Ribonuclease H from Rhodospirillum rubrum and a minibinder: a stepwise study of an interface

The target is ribonuclease H from Rhodospirillum rubrum, possibly one domain of it, with this sequence: MSAAAGDEIKRVRVDMFTDGACSGNPGPGGWGTILRWGDTEKELWGGETPTTNNRMELMAVIRGLEALRRPVTVTIHTDSRYVHDGITGWIHGWKRNGWKTAAKKPVKNEDLWRRLDAALGTHDISWQWVRGHSGHVENERADELARRGTSEARQGKVDGQSSTIL
The binder is a minibinder of 83 residues, and its starting sequence is the first baseline: QKKKKLKKMKKRLKKFLKLVKKDPDVYKQERKFDRNNPEKAGISPEQYLRVNEEAFVNNIRHYFPDVKDEAEAEEYFEVLLQQ

The predicted pose of the binder on its target:
């Protein structure tokens, strides 16, 4: 038996937990992401001012995917209705029509939607749509990272990350 | 024609506001909201959507897919604020 046959079943399985936060529209905001595989977690966070909650929800997913150095099987947990409706519906039409609205104007947040689409293409993706504010521990942790990102961006700090062996 | 469009939008907006009362996910950005005790949040779904245009736009497009883009959703938001 060749090693090639075994390689197909050895893709790393990753759970990604994401959240965005923003005080205002627009206003100071941040994003937080937890990547978990085996006994290891990696936390990512960042922020910008001004921004919106929709942009920060997108950024949390984008930065999580971009941090993956090889193709993986990843389950993405988000409570964002905006991300949900975009991924399950809007994006199909946008890719066909060059990312334009019915009025032929650029889709809002086109820059991040295109970045997300590119980041998805190398992985096996599953989505878990979670209810916001439901006491889901990992999403609460991601929210705390998003708030940290907001605070640190206001101080001029760059995005952050840390790793933990569970 | 403008009066007929406005009347239709007001009717749809009323239906929308009834739907969001049943939807715990409308409060995504409100961290203090307890879905099991909504009166404890200090803000109703309608009041939340009046002060958070982005949330309003997301939710009206979710419930009414024929609202084509954010510009049309913003027209609904203007109608909401005038009531």
């Amino acid at each position: 038996m060749s090693a090639a046959a075994g390689d197909e079943i050895k893709r790393v399985r990753v759970d990604m937990f994401t959240d965005g936060a923003c005080s205002g529209n627009p206003g100071p905001g941040g994003w937080g992401t937890i990547l978990r595989w085996g006994d290891t977690e990696k936390e990512l966070w960042g922020g910008e001012t001004p921004t919106t909650n929709n942009r920060m929800e997108l950024m949390a997913v984008i930065r999580g995917l971009e941090a993956l150095r090889r193709p993986v099987t990843v389950t993405i947990h988000t409570d964002s209705r905006y991300v949900h409706d975009g991924i399950t519906g809007w994006i199909h039409g946008w890719k066909r029509n060059g990312w334009k609205t019915a009025a032929k104007k650029p889709v809002k947040n086109e820059d991040l939607w295109r970045r997300l689409d590119a980041a998805l293409g190398t992985h096996d993706i599953s989505w878990q749509w979670v209810r916001g504010h439901s006491g889901h521990v990992e999403n609460e942790r991601a929210d705390e990272l998003a708030r940290r990102g907001t605070s640190e961006a206001r101080q001029g700090k760059v995005d952050g990350q840390s790793s933990t062996i569970l | 024609q403008k009066k007929k469009k406005l009347k239709k939008m007001k009717k749809r907006l009323k239906k929308f506001l009834k739907l969001v009362k049943k939807d715990p996910d409308v409060y995504k950005q409100e961290r203090k909201f307890d879905r099991n005790n909504p009166e404890k949040a200090g803000i109703s779904p309608e009041q939340y959507l009046r002060v958070n245009e982005e949330a309003f736009v997301n939710n009206i497009r979710h419930y009414f897919p024929d609202v084509k883009d954010e510009a049309e959703a913003e027209e609904y938001f203007e109608v909401l604020l005038q009531q």
Every structure and every outcome below is computed from models of the target and binder together; none is measured.

1. The first step makes one mutation, E53Q, on helix 4 of the binder. Swapped into the baseline, the change is predicted to impair binding to the target greatly. E53 has no steady contact with the target beforehand, and with Q53 the model finds no placement of the binder it can trust. The mutation removes a negative charge, but the contacts do not explain why that should cost so much. The baseline stays as it was.

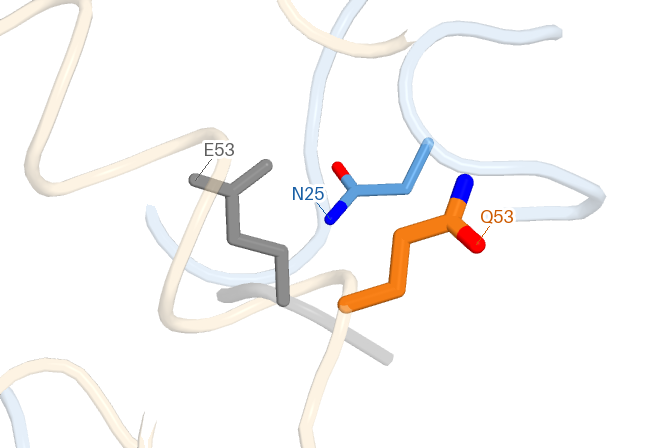
Close-up of E53Q, with the old side chain in gray, the new one in orange and target residue N25 in blue. Throughout, dashed lines are the polar contacts of just the one model drawn; only those that persist from model to model count as bonds in the text.

2. This step pairs Q29R on helix 2 with E54D on helix 4. In this model, Q29R + E54D appears to leave the binder far worse at binding the target. In the baseline, Q29 rests against target N53. E54 does more: it hydrogen-bonds to the side chains of target T52 and N54 and to the backbone of N53 and N54, and it lies against N25 and N54. The variant has no reliable pose, so its new contacts cannot be read. Aspartate keeps the charge of glutamate but is shorter, which may leave it unable to make all those bonds; Q29R could also contribute. The baseline is unchanged.

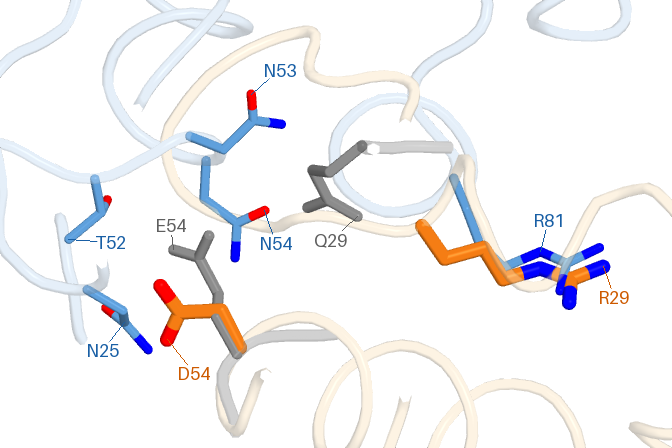
Close-up of Q29R and E54D, laid onto the earlier design's pose, with target residues N25, T52, N53, N54 and R81.

3. Here D25E on helix 2 is combined with E54Q on helix 4. With both in place, predicted binding to the target is much weaker than for the baseline. D25 starts out in salt bridges with target R81 and R131, and E54 holds the target's T52 to N54 stretch as before. The model cannot settle on a pose for this variant either. D25E keeps its charge and gains length, while E54Q keeps its length and loses its charge. That loss may weaken the grip on the asparagine-rich stretch, though the two mutations are not separated. Neither is carried forward.

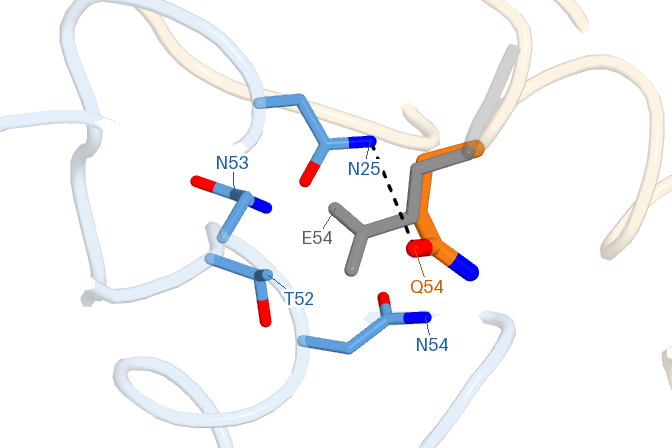
Close-up of E54Q, with target residues N25, T52, N53 and N54.

4. The mutation is A71D, on helix 5. Against the baseline, the A71D variant is predicted to win on affinity by a wide margin. A71 touches nothing steadily, whereas D71 hydrogen-bonds to target T101. Its neighbors also engage: D69 and E70 hydrogen-bond to the backbone of target A102 and K108 respectively, and E74 forms a salt bridge with K108. A likely reason is that a small nonpolar side chain has given way to a charged one beside a polar, partly basic target loop. A71D joins the baseline.

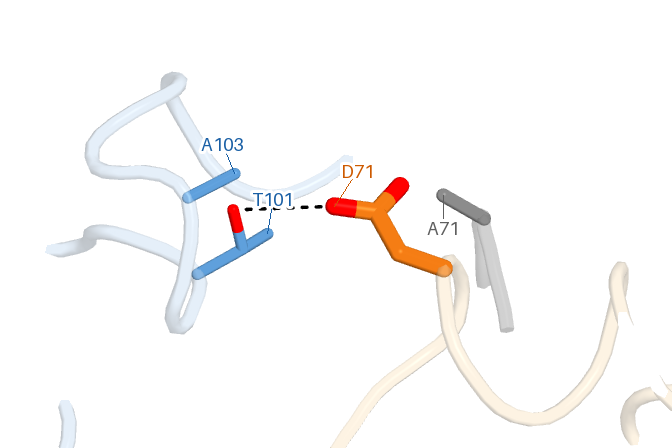
Close-up of A71D, with target residues T101 and A103.

5. This step combines I60A on helix 4 with F77H on helix 5. Swapped into the baseline, the pair is predicted to boost binding to the target. Neither position touches the target steadily, before or after. What changes is the pose: binder P24 now packs against target G132, K28 hydrogen-bonds to N139, and R35 forms a salt bridge with D143. In exchange, the bond from the backbone of K32 to target R147 disappears, as does the one between D71 and T101. The gain may come from this shift, but nothing shows which mutation causes it. Both enter the baseline.

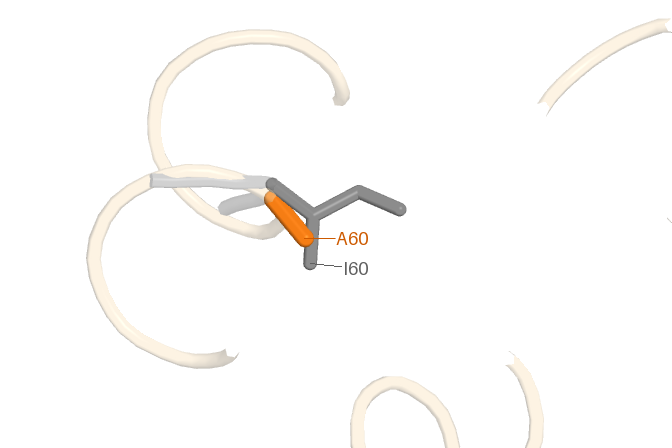
Close-up of I60A, where no target residue is close enough to be drawn.

6. N58D on helix 4 is tried with D69N, in the loop before helix 5. In this model, N58D + D69N appears to leave the binder worse at binding the target. D58 keeps what N58 had, a hydrogen bond to target N54 and packing against Y82. At position 69 the aspartate lay against target T101, while the asparagine makes only slight contact with A102. The visible loss is therefore at 69, where the negative charge may have helped, although N58D cannot be ruled out as a cause. The baseline stands.

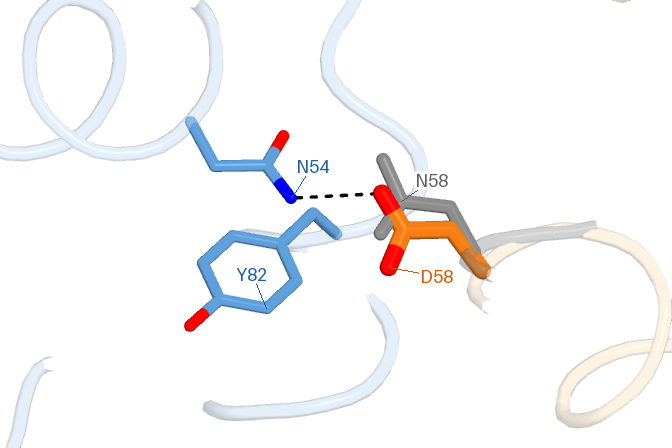
Close-up of N58D, with target residues N54 and Y82.

7. The mutations are Q29M on helix 2 and Y63W on helix 4. With both in place, predicted binding to the target is much weaker than for the baseline. Q29 and Y63 each had only a marginal contact with target R81, and their replacements have none that lasts. Elsewhere, binder D23 loses its salt bridge with R81, and P24 comes away from G132 and H133. There are gains too: K32 hydrogen-bonds to the backbone of target G20, R61 pairs with D85, and H62 bonds to R81. The lost D23 charge pair may matter, but the contacts do not settle the reason. The mutations are dropped.

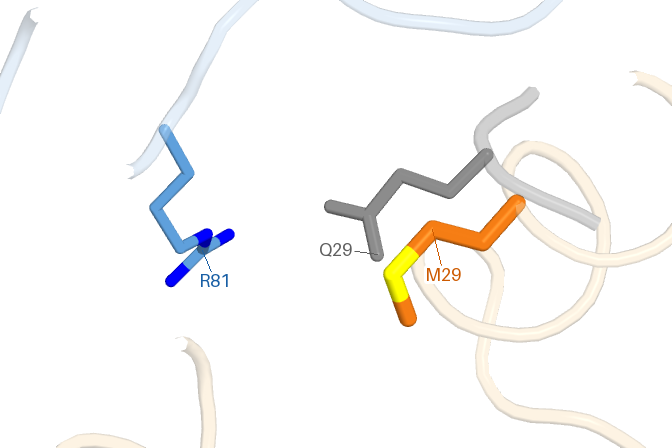
Close-up of Q29M, with target residue R81.

8. E30K on helix 2 is joined with P45I on helix 3. Against the baseline, this double variant is predicted to win on affinity. Neither residue has a steady contact with the target in either version. The one recorded gain is that binder D25, already in a salt bridge with target R131, now also packs against it. That is too little to explain the result, and the two mutations are not tested apart. Both are carried forward.

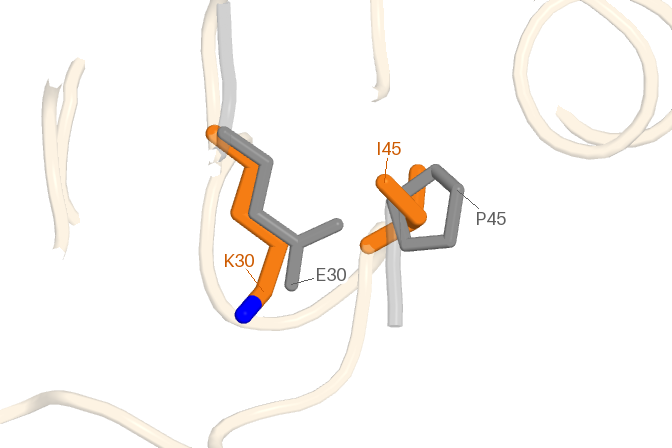
Close-up of E30K and P45I, where no target residue is close enough to be drawn.

9. This step sets N36R on helix 2 beside D69E in the loop before helix 5. Swapped into the baseline, the pair is predicted to impair binding to the target. N36 packs against target C22 and S23; R36 leans on A21 and R147 instead, placing positive charge near positive charge. E69 still packs on target T101, and on A102, but loses the hydrogen bond to the A102 backbone. Binder K28 also loses its bond to N139, while N52 gains one to N25. Repulsion at R147 is a plausible cause, with D69E a possible partner in it. The baseline is kept.

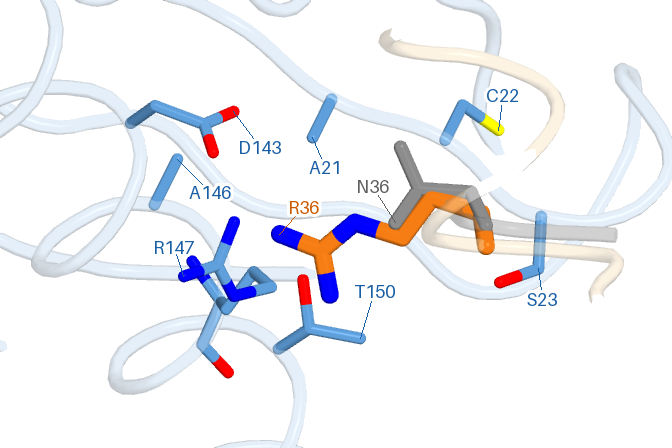
Close-up of N36R, with target residues A21, C22, S23, D143, A146, R147 and T150.

10. Now K28R on helix 2 is made with H77Y on helix 5. In this model, K28R + H77Y appears to leave the binder no better or worse at binding the target. R28 keeps the salt bridge with target D79 and the packing on D79 and G132, but gives up the hydrogen bond to N139. Position 77 remains without steady contact, and binder N52 picks up a bond to N25. Since lysine and arginine are both positively charged, the preserved pairing with D79 may account for the tie. The baseline does not change.

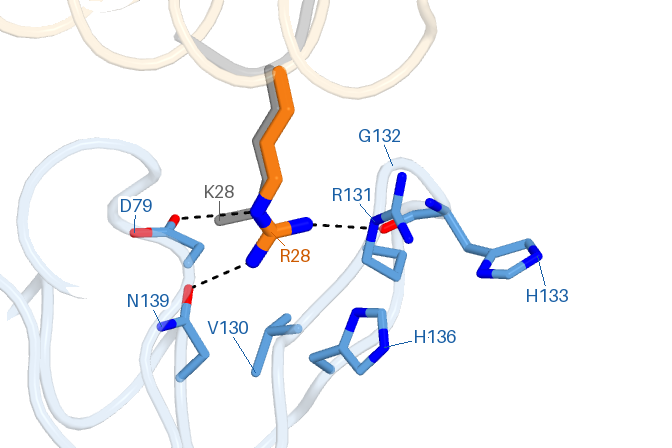
Close-up of K28R, with target residues D79, V130, R131, G132, H133, H136 and N139.

11. E70D and H77R both lie on helix 5. With the two in place, predicted binding to the target is about the same as for the baseline. E70 packs on target K108 and hydrogen-bonds to its backbone; the shorter D70 hardly reaches it. The salt bridge between binder E74 and K108 goes as well, and R77 touches nothing steadily. The model seems to tolerate a looser hold on K108, at least in this combination. Neither mutation is adopted.

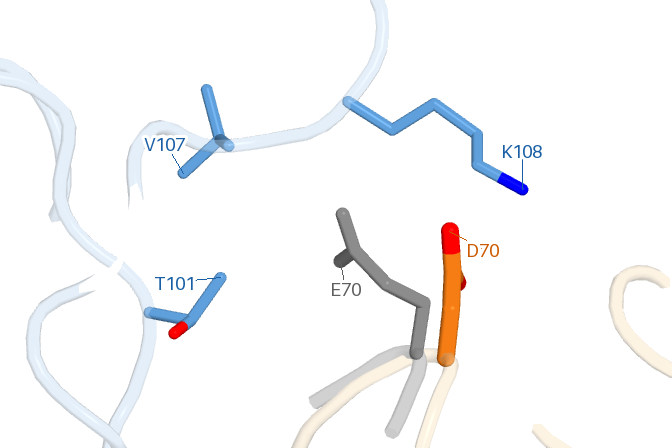
Close-up of E70D, with target residues T101, V107 and K108.

12. The single mutation H62Y is on helix 4. Against the baseline, the H62Y variant is predicted to tie on affinity. H62 packs on target R81 and D85 and hydrogen-bonds to D85. Y62 keeps only the packing on R81. Binder N52 gains a bond to N25, and D71 one to T101. An aromatic ring against R81 is common to both versions, which may be why little changes. The baseline keeps H62.

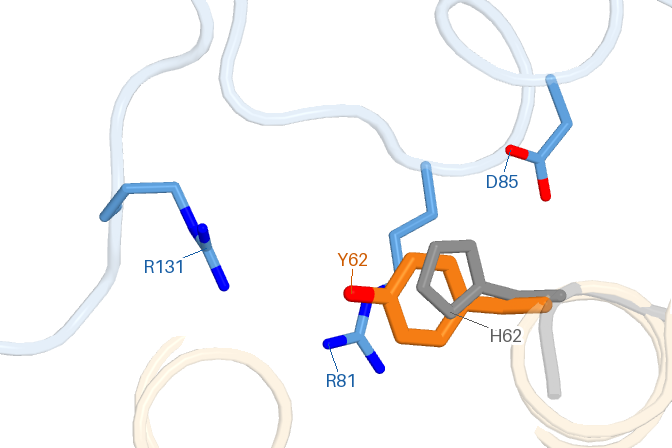
Close-up of H62Y, with target residues R81, D85 and R131.

13. R35Y on helix 2 is paired with E74N on helix 5. Swapped into the baseline, the two changes are predicted to impair binding to the target severely. R35 forms salt bridges with target E140 and D143 while packing on R147; Y35 keeps only the packing. N74 loses the salt bridge E74 had with K108. Binder P24, K28 and N37 also lose contacts, with G132, N139 and the backbone of G24, while K32 and D71 gain bonds to the G20 backbone and T101. Losing the positive charge opposite two acids is a likely contributor, but the pair is untested singly. The baseline remains.

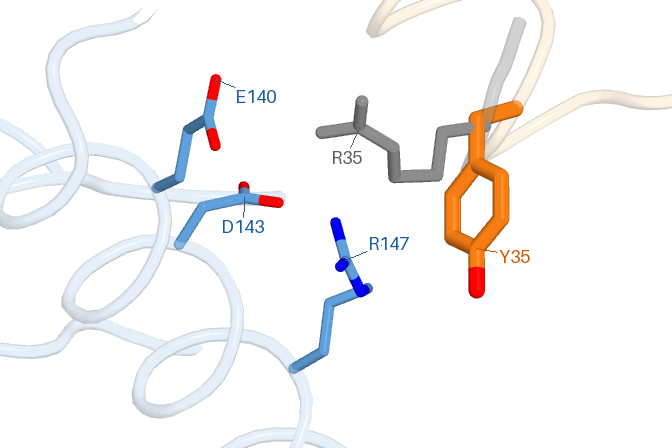
Close-up of R35Y, with target residues E140, D143 and R147.

14. E54N and R61I both fall on helix 4. In this model, E54N + R61I appears to leave the binder far worse at binding the target. The new asparagine keeps a hydrogen bond to target N54 and packs on N25, but loses the bonds to T52 and to the backbone of N53 and N54. I61 still packs on target W90, as R61 did. Binder D25 no longer packs on R131, and N37 loses its bond to the G24 backbone. Asparagine is both shorter than glutamate and uncharged, which may explain the thinner network, though R61I may share the blame. Neither is kept.

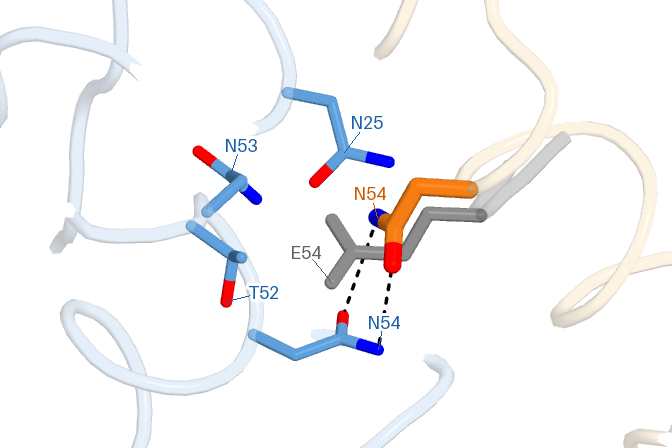
Close-up of E54N, with target residues N25, T52, N53 and N54.

15. N36F on helix 2 is tried with D69H in the loop before helix 5. With both in place, predicted binding to the target is much weaker than for the baseline. N36 packs on target C22 and S23, and D69 packs on T101 and bonds to the A102 backbone. The variant yields no dependable pose, so what replaces these contacts is unknown. A bulky aromatic at 36 and the loss of an acid at 69 are both plausible causes. The baseline is retained.

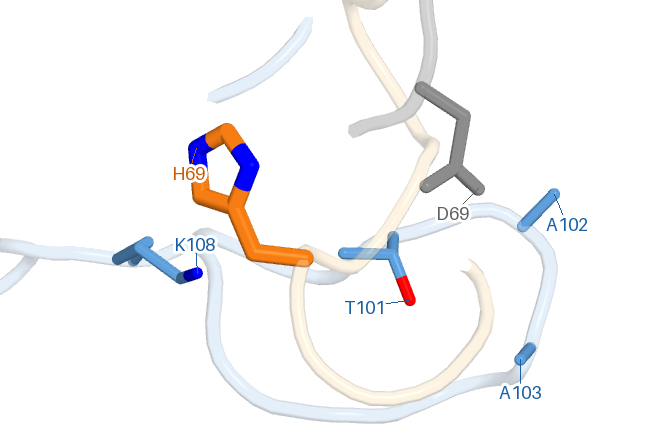
Close-up of D69H, laid onto the earlier design's pose, with target residues T101, A102, A103 and K108.

The best design overall is therefore the start plus A71D, I60A, F77H, E30K and P45I, and it is predicted to bind far better than the start. In its final pose, D71 forms a salt bridge with target K105. Its sequence is: QKKKKLKKMKKRLKKFLKLVKKDPDVYKQKRKFDRNNPEKAGISIEQYLRVNEEAFVNNARHYFPDVKDEDEAEEYHEVLLQQ

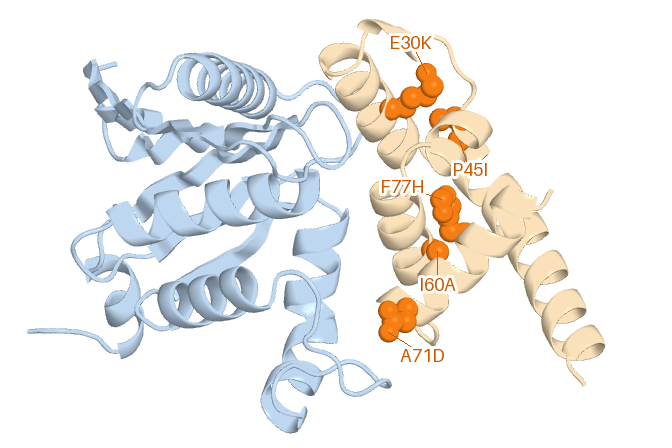
The whole final complex, with the target in pale blue, the binder in pale orange and the side chains that differ from the start as orange spheres.

What the predictions favor is a binder that matches charge along this target. On helix 5, an acid at 71 is the clearest lesson, since A71D was tested alone: it suits the loop holding T101 and K105. Nearby, aspartate at 69 is favored, as asparagine, glutamate and histidine all did worse, each alongside another mutation. The hold on K108 looks less critical.

On helix 4, glutamate at 54 should be kept for the T52 to N54 stretch. Aspartate, glutamine and asparagine all fared far worse there, though never alone. An aromatic at 62, histidine or tyrosine, serves against R81.

On helix 2, a positive side chain at 28 suits D79, and arginine at 35 suits E140 and D143, the latter with its doubt about E74N. Position 36 favors a modest, uncharged asparagine near C22 and S23; avoid adding positive charge near R147 or a large aromatic there. Finally, positions without contacts still deserve care: E53Q is predicted to be very costly, while the pairs at 60 and 77 and at 30 and 45 help for reasons the contacts do not show.